Binder design against a Ciona intestinalis UPAR/Ly6 protein

A phenylalanine in the target's long N-terminal loop marks this site, lying against three helices of the starting binder. The target is a UPAR/Ly6 domain-containing protein from Ciona intestinalis, possibly shown as a single domain, and the binder is a 77-residue minibinder with four helices. All structures and binding changes here are computed, not measured.

Target sequence: MYLNYFVRPPRRGLRCLVCYKARSHEECEATGTIKRCLRNEQQCATDIRTLNWGRKEITKYCKQEAACLNERKQNPVDCRNNGPNKLCRCCCGSDLCNMDATLCTGSI

Starting binder sequence: LSFREKVLRYIRLFGPVNPRYADRYLRRAERLARAVRRGDRARVQRAGAALARLLRRYQGLDAEDIYDILQFIAKNA

Backbone model:
Amino acid sequence: MYLNYFVRPPRRGLRCLVCYKARSHEECEATGTIKRCLRNEQQCATDIRTLNWGRKEITKYCKQEAACLNERKQNPVDCRNNGPNKLCRCCCGSDLCNMDATLCTGSI
Amino acid sequence: LSFREKVLRYIRLFGPVNPRYADRYLRRAERLARAVRRGDRARVQRAGAALARLLRRYQGLDAEDIYDILQFIAKNA
């Protein structure tokens, strides 16, 4: 049990994992970096595009909340597509939250 | 991946790893992990502080980044 070993420092804004067109969450972690977001970027994003033959393209980044809200309206159509061009766009608002591979599974 | 490989990959998320000091980070991480497995809180604090000093000095990491690295090591002990 490792809870309570270290004191959490004060948070200095949102941090997100950033990666571009990775084939898996593991590749995103291997090739990506953690970035501190701009003041107007209050969400972490994960975009998962399903390509031909089931290949995945995963992009993670900092995102404006307004863009996240607009894109949520599109997921019921875009993320439920069972062919090429399925696109699931997920946002979360806590520090480093898009490090979690379960955040956007692509099968909502 | 081995424990050392997992830790090194995780540290690399926060910036390029200085290869001159990578082995020093990993030795401290191993010491920290052993202390966690034994439940030795005093040794956990000492090993964590030692690793934190190296990461601050040679990686230039801030307190939030270092905290996450220490927690990652503890979770993966």

At the start, binder helices 2, 3 and 4 gather around that residue, Phe6, and its neighbor Tyr5. Helix 4 continues past the target's Pro9 toward Arg15 and Arg36, while helix 1 meets the target's Glu29 and Ile34. Substitutions are always in the binder, and each mutant is compared with the baseline, the best design so far.

Mutant 1. Valine 44 to alanine, glutamate 64 to tyrosine and aspartate 68 to threonine give a predicted gain. Both acids sat near the target's Asp95, so removing them plausibly relieves repulsion, at the cost of salt bridges to its Arg36 and Arg15. Tyr64 packs against the target's Pro9 and Arg15 and hydrogen-bonds to Asp95, while Thr68 hydrogen-bonds to Arg15. Ala44 keeps the target's Tyr5 but leaves Phe6, and binder Gln71 reaches target Leu3. The three share the credit and enter the baseline.

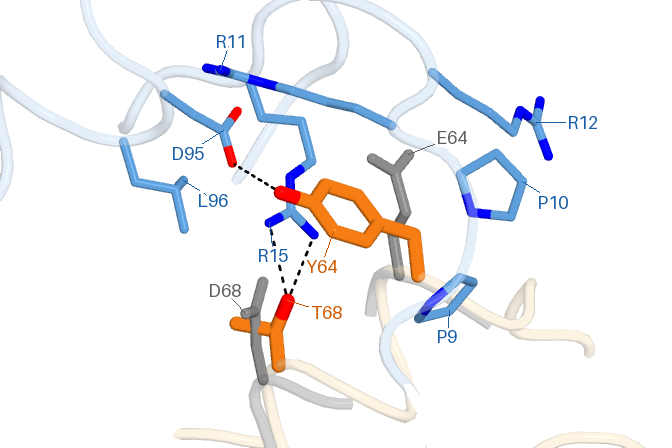
Glutamate 64 to tyrosine and aspartate 68 to threonine near target Pro9, Arg15 and Asp95, with old side chains gray, new ones orange and target residues blue. Throughout, dashed lines are the polar contacts of just the one model drawn; the text follows the consensus of the predictions, so the two can differ.

Mutant 2. With leucine 13 to tryptophan, the design ranks higher. Like leucine, Trp13 packs against the target's Ile34 and shares a backbone hydrogen bond with it. It also reaches the target's Met99 and hydrogen-bonds to the backbone of Glu29, which binder Arg9 now touches too. The indole's broad face and NH donor seem to suit this partly nonpolar patch, and Trp13 joins the baseline.

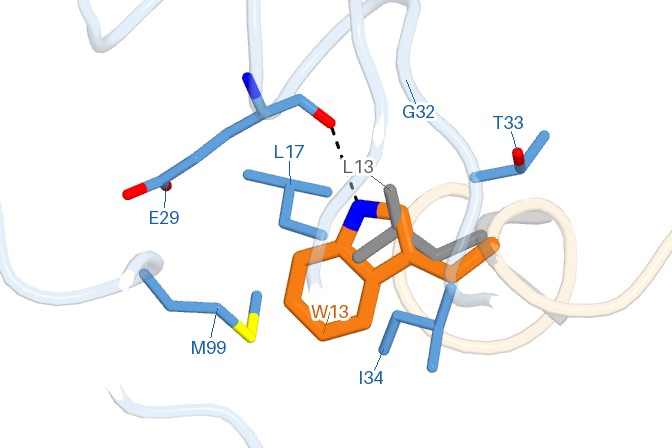
Leucine 13 to tryptophan, with target Glu29, Ile34 and Met99.

Mutant 3. Tyrosine 67 to asparagine brings a predicted loss. The helix 4 tyrosine lies along the target's Phe6, Val7, Arg8 and Pro9, whereas asparagine reaches only Pro9, and binder Ala63 loses its contact with that proline. A small amide probably cannot cover this stretch of loop as a ring does. Tyr67 stays.

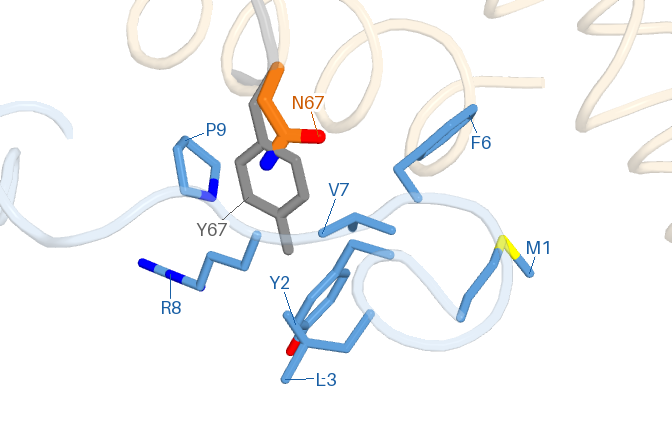
Tyrosine 67 to asparagine beside target Phe6, Val7, Arg8 and Pro9.

Mutant 4. Tryptophan 13 to tyrosine with tyrosine 64 to valine ranks far lower. Tyr13 retains the tryptophan's contacts and adds the target's Leu17 and Gly32. Val64 keeps target Pro9 and finds Arg12, but gives up Arg8, Arg11 and Arg15. Binder Arg9 also loses its hold on the target's Glu26, Glu29 and Ala30. Either substitution could be responsible, and neither is kept.

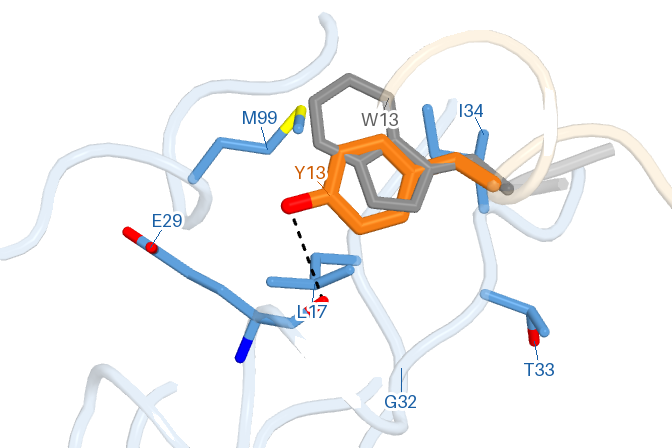
Tryptophan 13 to tyrosine among target Leu17, Glu29, Gly32, Ile34 and Met99.

Mutant 5. Changing tryptophan 13 to phenylalanine and phenylalanine 14 to tyrosine produces a large predicted loss. Both original rings rest on the target's Ile34, and phenylalanine lacks the donor that Trp13 offers the target's Glu29 backbone. The mutant cannot be placed reliably on the target, so there are no new contacts to interpret. The baseline stands.

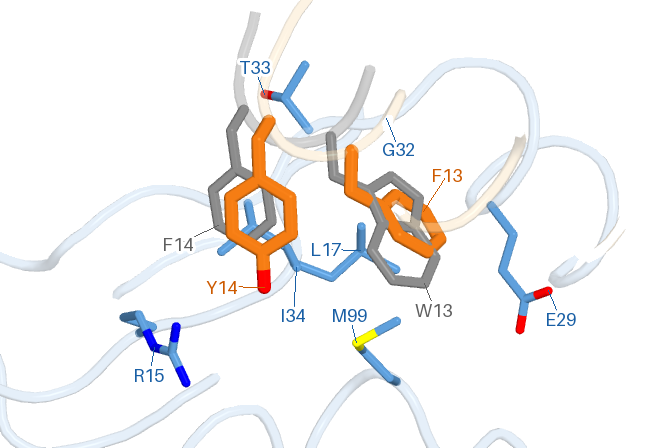
Tryptophan 13 to phenylalanine and phenylalanine 14 to tyrosine near target Glu29, Ile34 and Met99.

Mutant 6. Arginine 12 to glutamate, arginine 41 to asparagine and glutamine 45 to methionine together rank much lower. Position 12 loses a glancing contact with the target's Ala30 and Thr33. Asn41 trades a hydrogen bond to the target's Asn4 backbone for one to Tyr5, which Met45 also packs against, and binder Ala74 reaches target Leu3. Binder Arg9 leaves the target's Glu26 and Glu29 for the backbone of Ala30 and Gly32, perhaps diverted by the new acid nearby. All three are dropped.

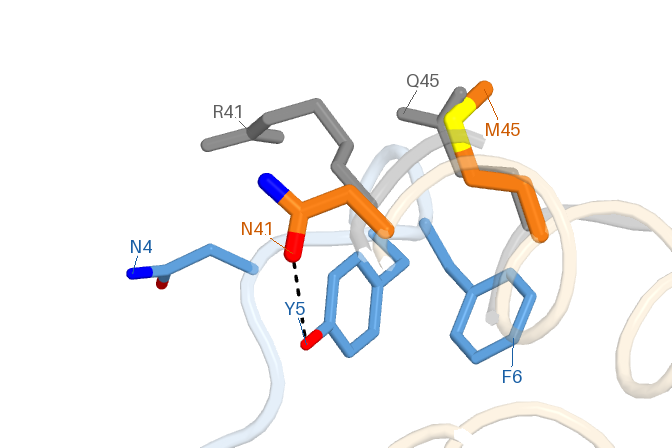
Arginine 41 to asparagine and glutamine 45 to methionine by target Asn4, Tyr5 and Phe6.

Mutant 7. Arginine 9 to serine causes a large predicted loss. From helix 1, the arginine forms a salt bridge with the target's Glu26 and lies against Glu29 and Ala30. Serine makes no lasting contact, presumably because it has neither the reach nor the charge for this acidic helix. Arg9 stays.

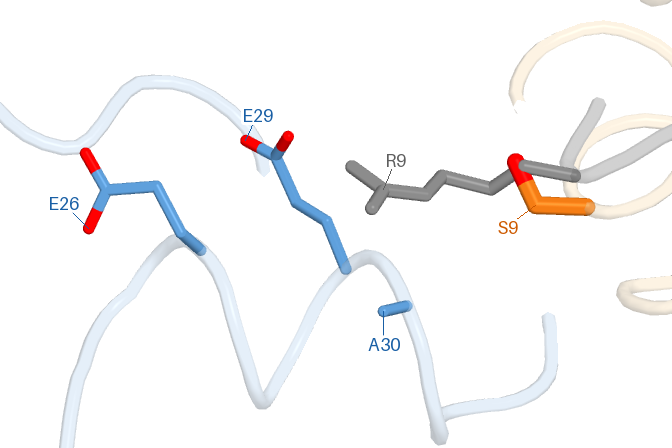
Arginine 9 to serine opposite target Glu26, Glu29 and Ala30.

Mutant 8. The design ranks far lower with arginine 9 to glutamate. The salt bridge and packing disappear, and nothing stable replaces them. Glutamate is longer than serine, but its charge is likely unwelcome beside the target's Glu26 and Glu29. The baseline is unchanged.

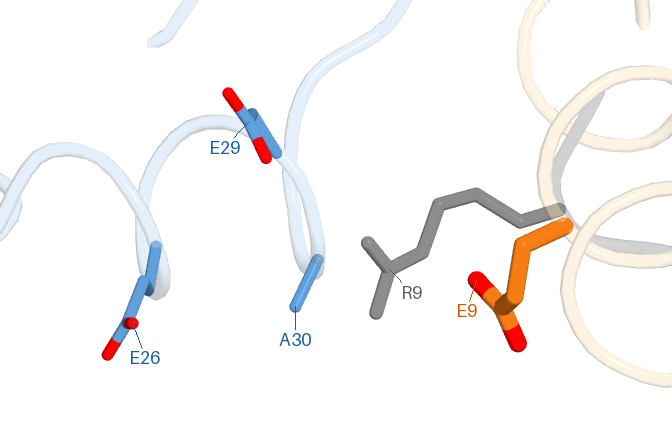
Arginine 9 to glutamate, with target Glu26, Glu29 and Ala30.

Mutant 9. Leucine 32 to tyrosine yields a large predicted loss. Both side chains pack against the target's Phe6 from helix 2, but binder Arg41 loses its hydrogen bond to the target's Asn4 backbone. The bulkier ring may crowd the loop, though the contacts hardly explain so large a drop. Leu32 is retained.

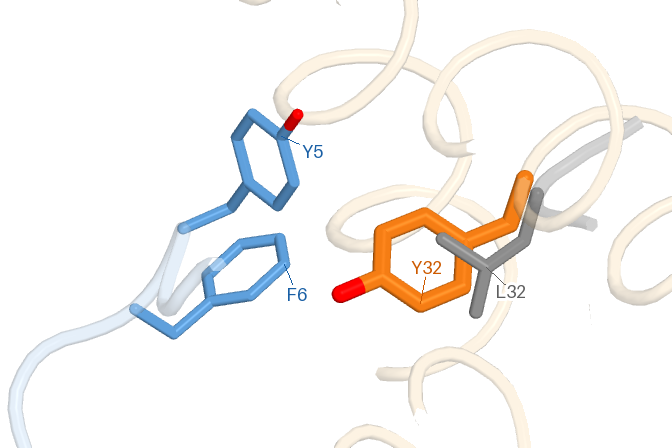
Leucine 32 to tyrosine next to target Tyr5 and Phe6.

Mutant 10. Alanine 44 to threonine, alanine 63 to leucine and aspartate 65 to proline rank far lower. In the baseline, the alanines touch the target's Tyr5 and Pro9 respectively, and Asp65 pairs with its Arg15 and Arg36. No trustworthy binding arrangement emerges for the mutant. Proline removes that charge and may strain helix 4, but its effect cannot be separated from the others. None is kept.

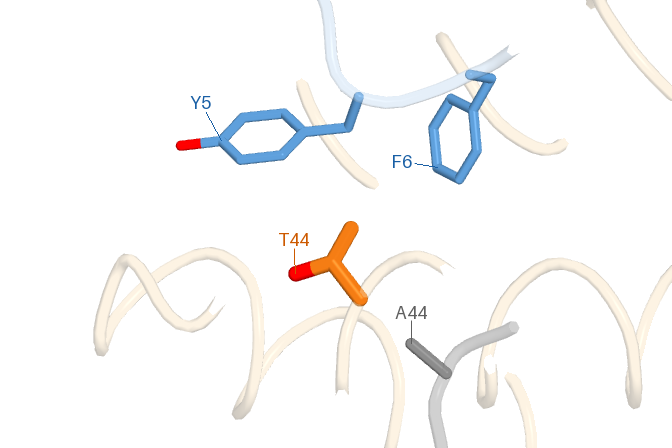
Alanine 44 to threonine near target Tyr5 and Phe6.

Mutant 11. For arginine 9 to alanine, the result is a large predicted loss. A methyl group holds none of arginine's contacts with the target's Glu26, Glu29 and Ala30. Since alanine suits a helix and introduces no repulsion, the missing long, positive side chain is the likeliest explanation, as it is for serine and glutamate. Arg9 remains.

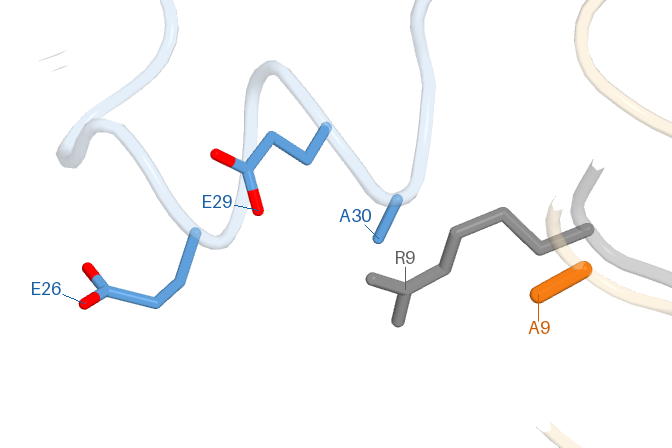
Arginine 9 to alanine across from target Glu26, Glu29 and Ala30.

Mutant 12. Valine 36 to methionine with alanine 63 to proline ranks higher. Each keeps its predecessor's target partner, Tyr5 for binder Met36 and Pro9 for Pro63, and binder Lys75 gains a hydrogen bond to the target's Met1 backbone. Flexible methionine may fit the ring better, and proline may steady the start of helix 4, but the contacts do not show which matters. Both enter the baseline.

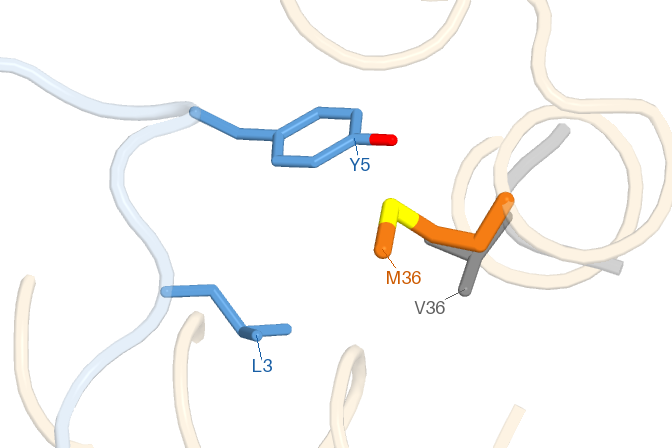
Valine 36 to methionine beside target Leu3 and Tyr5.

Mutant 13. Phenylalanine 14 to tyrosine and proline 63 to valine lead to a large predicted loss. Tyr14 still rests on the target's Ile34 and adds a hydrogen bond to Arg15, and binder Tyr64 gains one to target Asp95. However, Val63 only grazes the target's Pro9, and binder Lys75 releases target Met1. The new bonds apparently do not compensate, and the pair is discarded.

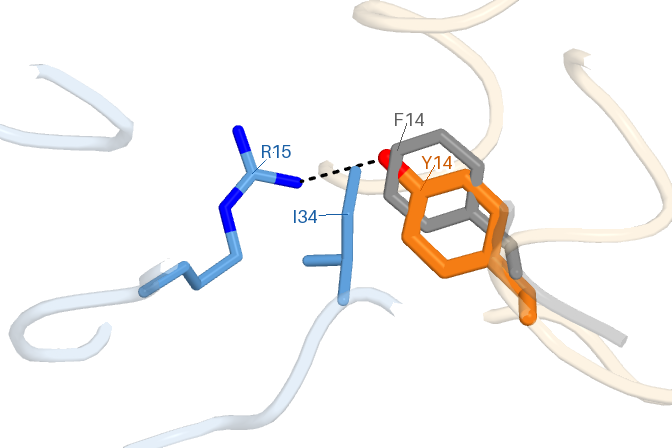
Phenylalanine 14 to tyrosine, with target Arg15 and Ile34.

Mutant 14. Tryptophan 13 to leucine combined with aspartate 62 to glutamine ranks much lower. Leucine keeps the target's Ile34 but loses Met99 and the hydrogen bond to Glu29. Gln62 reduces a salt bridge with target Arg36 to a hydrogen bond. Binder Arg9, Arg41 and Gln71 also shed contacts. Reversing mutant 2 probably contributes, though the lost charge may too. The baseline holds.

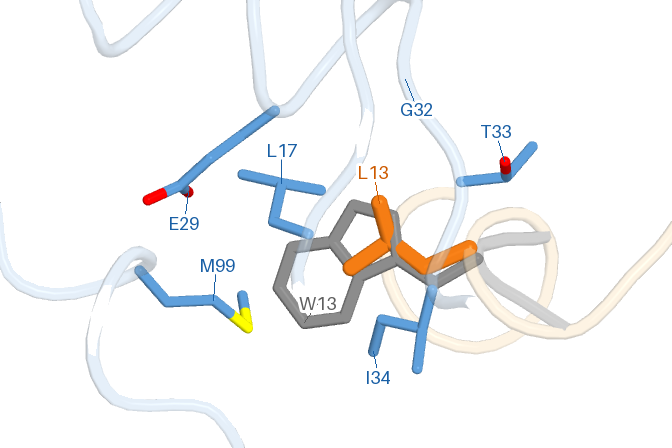
Tryptophan 13 to leucine by target Glu29, Ile34 and Met99.

Mutant 15. A large predicted loss follows glycine 48 to aspartate and glutamine 71 to aspartate. Gly48 just brushes the target's Phe6, while Gln71 packs against its Tyr2 and Leu3 and hydrogen-bonds to the Leu3 backbone. Asp48 reaches Tyr2, but Asp71 holds nothing steadily. The binder shifts, and its Leu32, Arg41 and Ala44 lose contacts with the loop. Acids seem ill-suited to this largely nonpolar segment, and neither is kept.

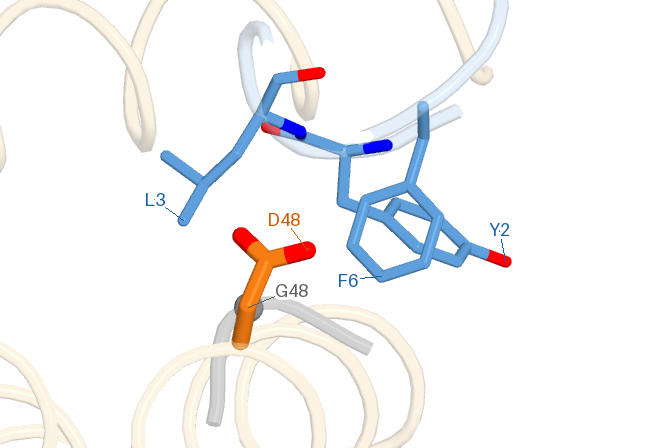
Glycine 48 to aspartate near target Tyr2, Leu3 and Phe6.

Mutant 16. Tyrosine 64 to lysine ranks far lower. The tyrosine packs against the target's Pro9, Arg11 and Arg15, whereas the lysine mutant has no dependable modelled position. Losing the ring and placing a positive charge among arginines are both plausible causes. Tyr64 stays.

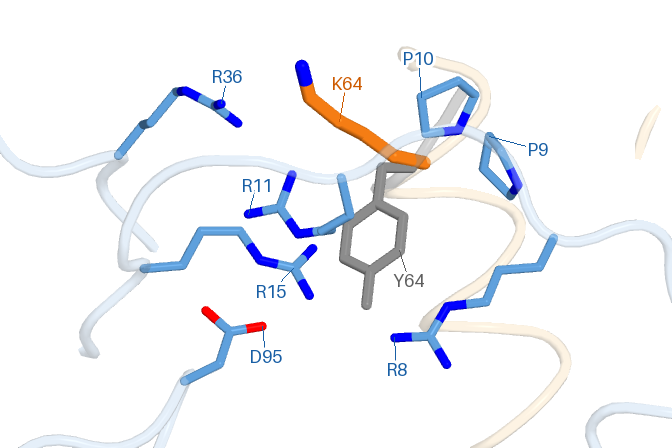
Tyrosine 64 to lysine amid target Pro9, Arg11, Arg15 and Asp95.

Mutant 17. Arginine 9 to methionine, tyrosine 67 to alanine and threonine 68 to valine give a large predicted loss. They remove the charge paired with the target's Glu26, the ring covering its Tyr2 and Phe6 through Pro9, and the hydroxyl bonded to its Arg15. The resulting complex is too uncertain to read. The outcome agrees with the single substitutions at 9 and 67 but says little about 68. The baseline is unchanged.

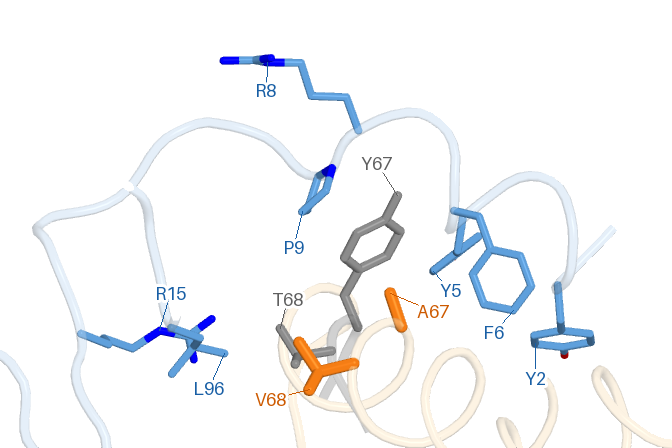
Tyrosine 67 to alanine and threonine 68 to valine, with target Tyr2, Phe6, Pro9 and Arg15.

Mutant 18. With leucine 32 to alanine, arginine 41 to leucine and leucine 70 to phenylalanine, the design ranks far lower. Ala32 loses the target's Phe6. Leu41 gives up the target's Asn4 and Tyr5 and only skims Phe6, while Phe70 moves from Phe6 to Tyr5. The binder shifts, its Met36 and Gln45 turn from Tyr5 to Phe6, and its Ala44 loses Tyr5. Reshaping the pocket seems to unseat both target rings, and the set is dropped.

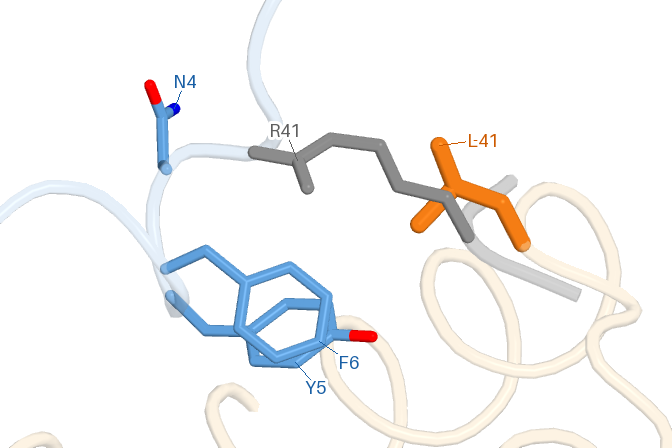
Arginine 41 to leucine beside target Asn4, Tyr5 and Phe6.

The best design is mutant 12, carrying Trp13, Met36, Ala44, Pro63, Tyr64 and Thr68. It ranks far higher than the start, and its interface is predicted with confidence.

Final binder sequence: LSFREKVLRYIRWFGPVNPRYADRYLRRAERLARAMRRGDRARAQRAGAALARLLRRYQGLDPYDIYTILQFIAKNA

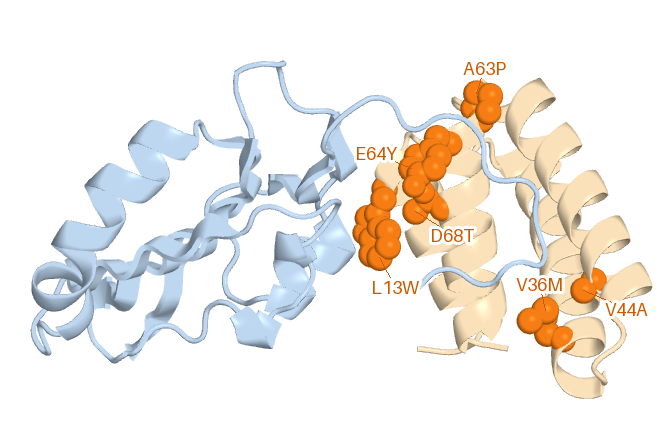
The final complex, with the target pale blue, the binder pale orange and side chains that differ from the start as orange spheres.

Along the target's N-terminal loop, the predictions favor close nonpolar packing edged with hydrogen bonds to the target backbone. Binder Leu32 and Leu70 meet Phe6, Met36 and Ala44 meet Tyr5, and the ring of Tyr67 spans the loop as far as Pro9, where Pro63 also sits. Binder Arg41, Gln45, Gln71 and Lys75 supply the hydrogen bonds.

Around the target's Arg15 and Asp95, they favor a neutral aromatic at binder position 64 and a small hydroxyl at 68, with Asp62 and Asp65 retained for the target's Arg36 and Arg15. On helix 1, they favor arginine at 9 for the target's Glu26 and tryptophan at 13 for its Glu29, Ile34 and Met99, with Phe14 alongside.

Single substitutions give the firmest predicted warnings: avoid a short or acidic residue at binder position 9, a bulky ring at 32, a positive charge at 64 and a small polar residue at 67. Acids facing the target's first few residues also look unfavorable, although that evidence comes from a combined change.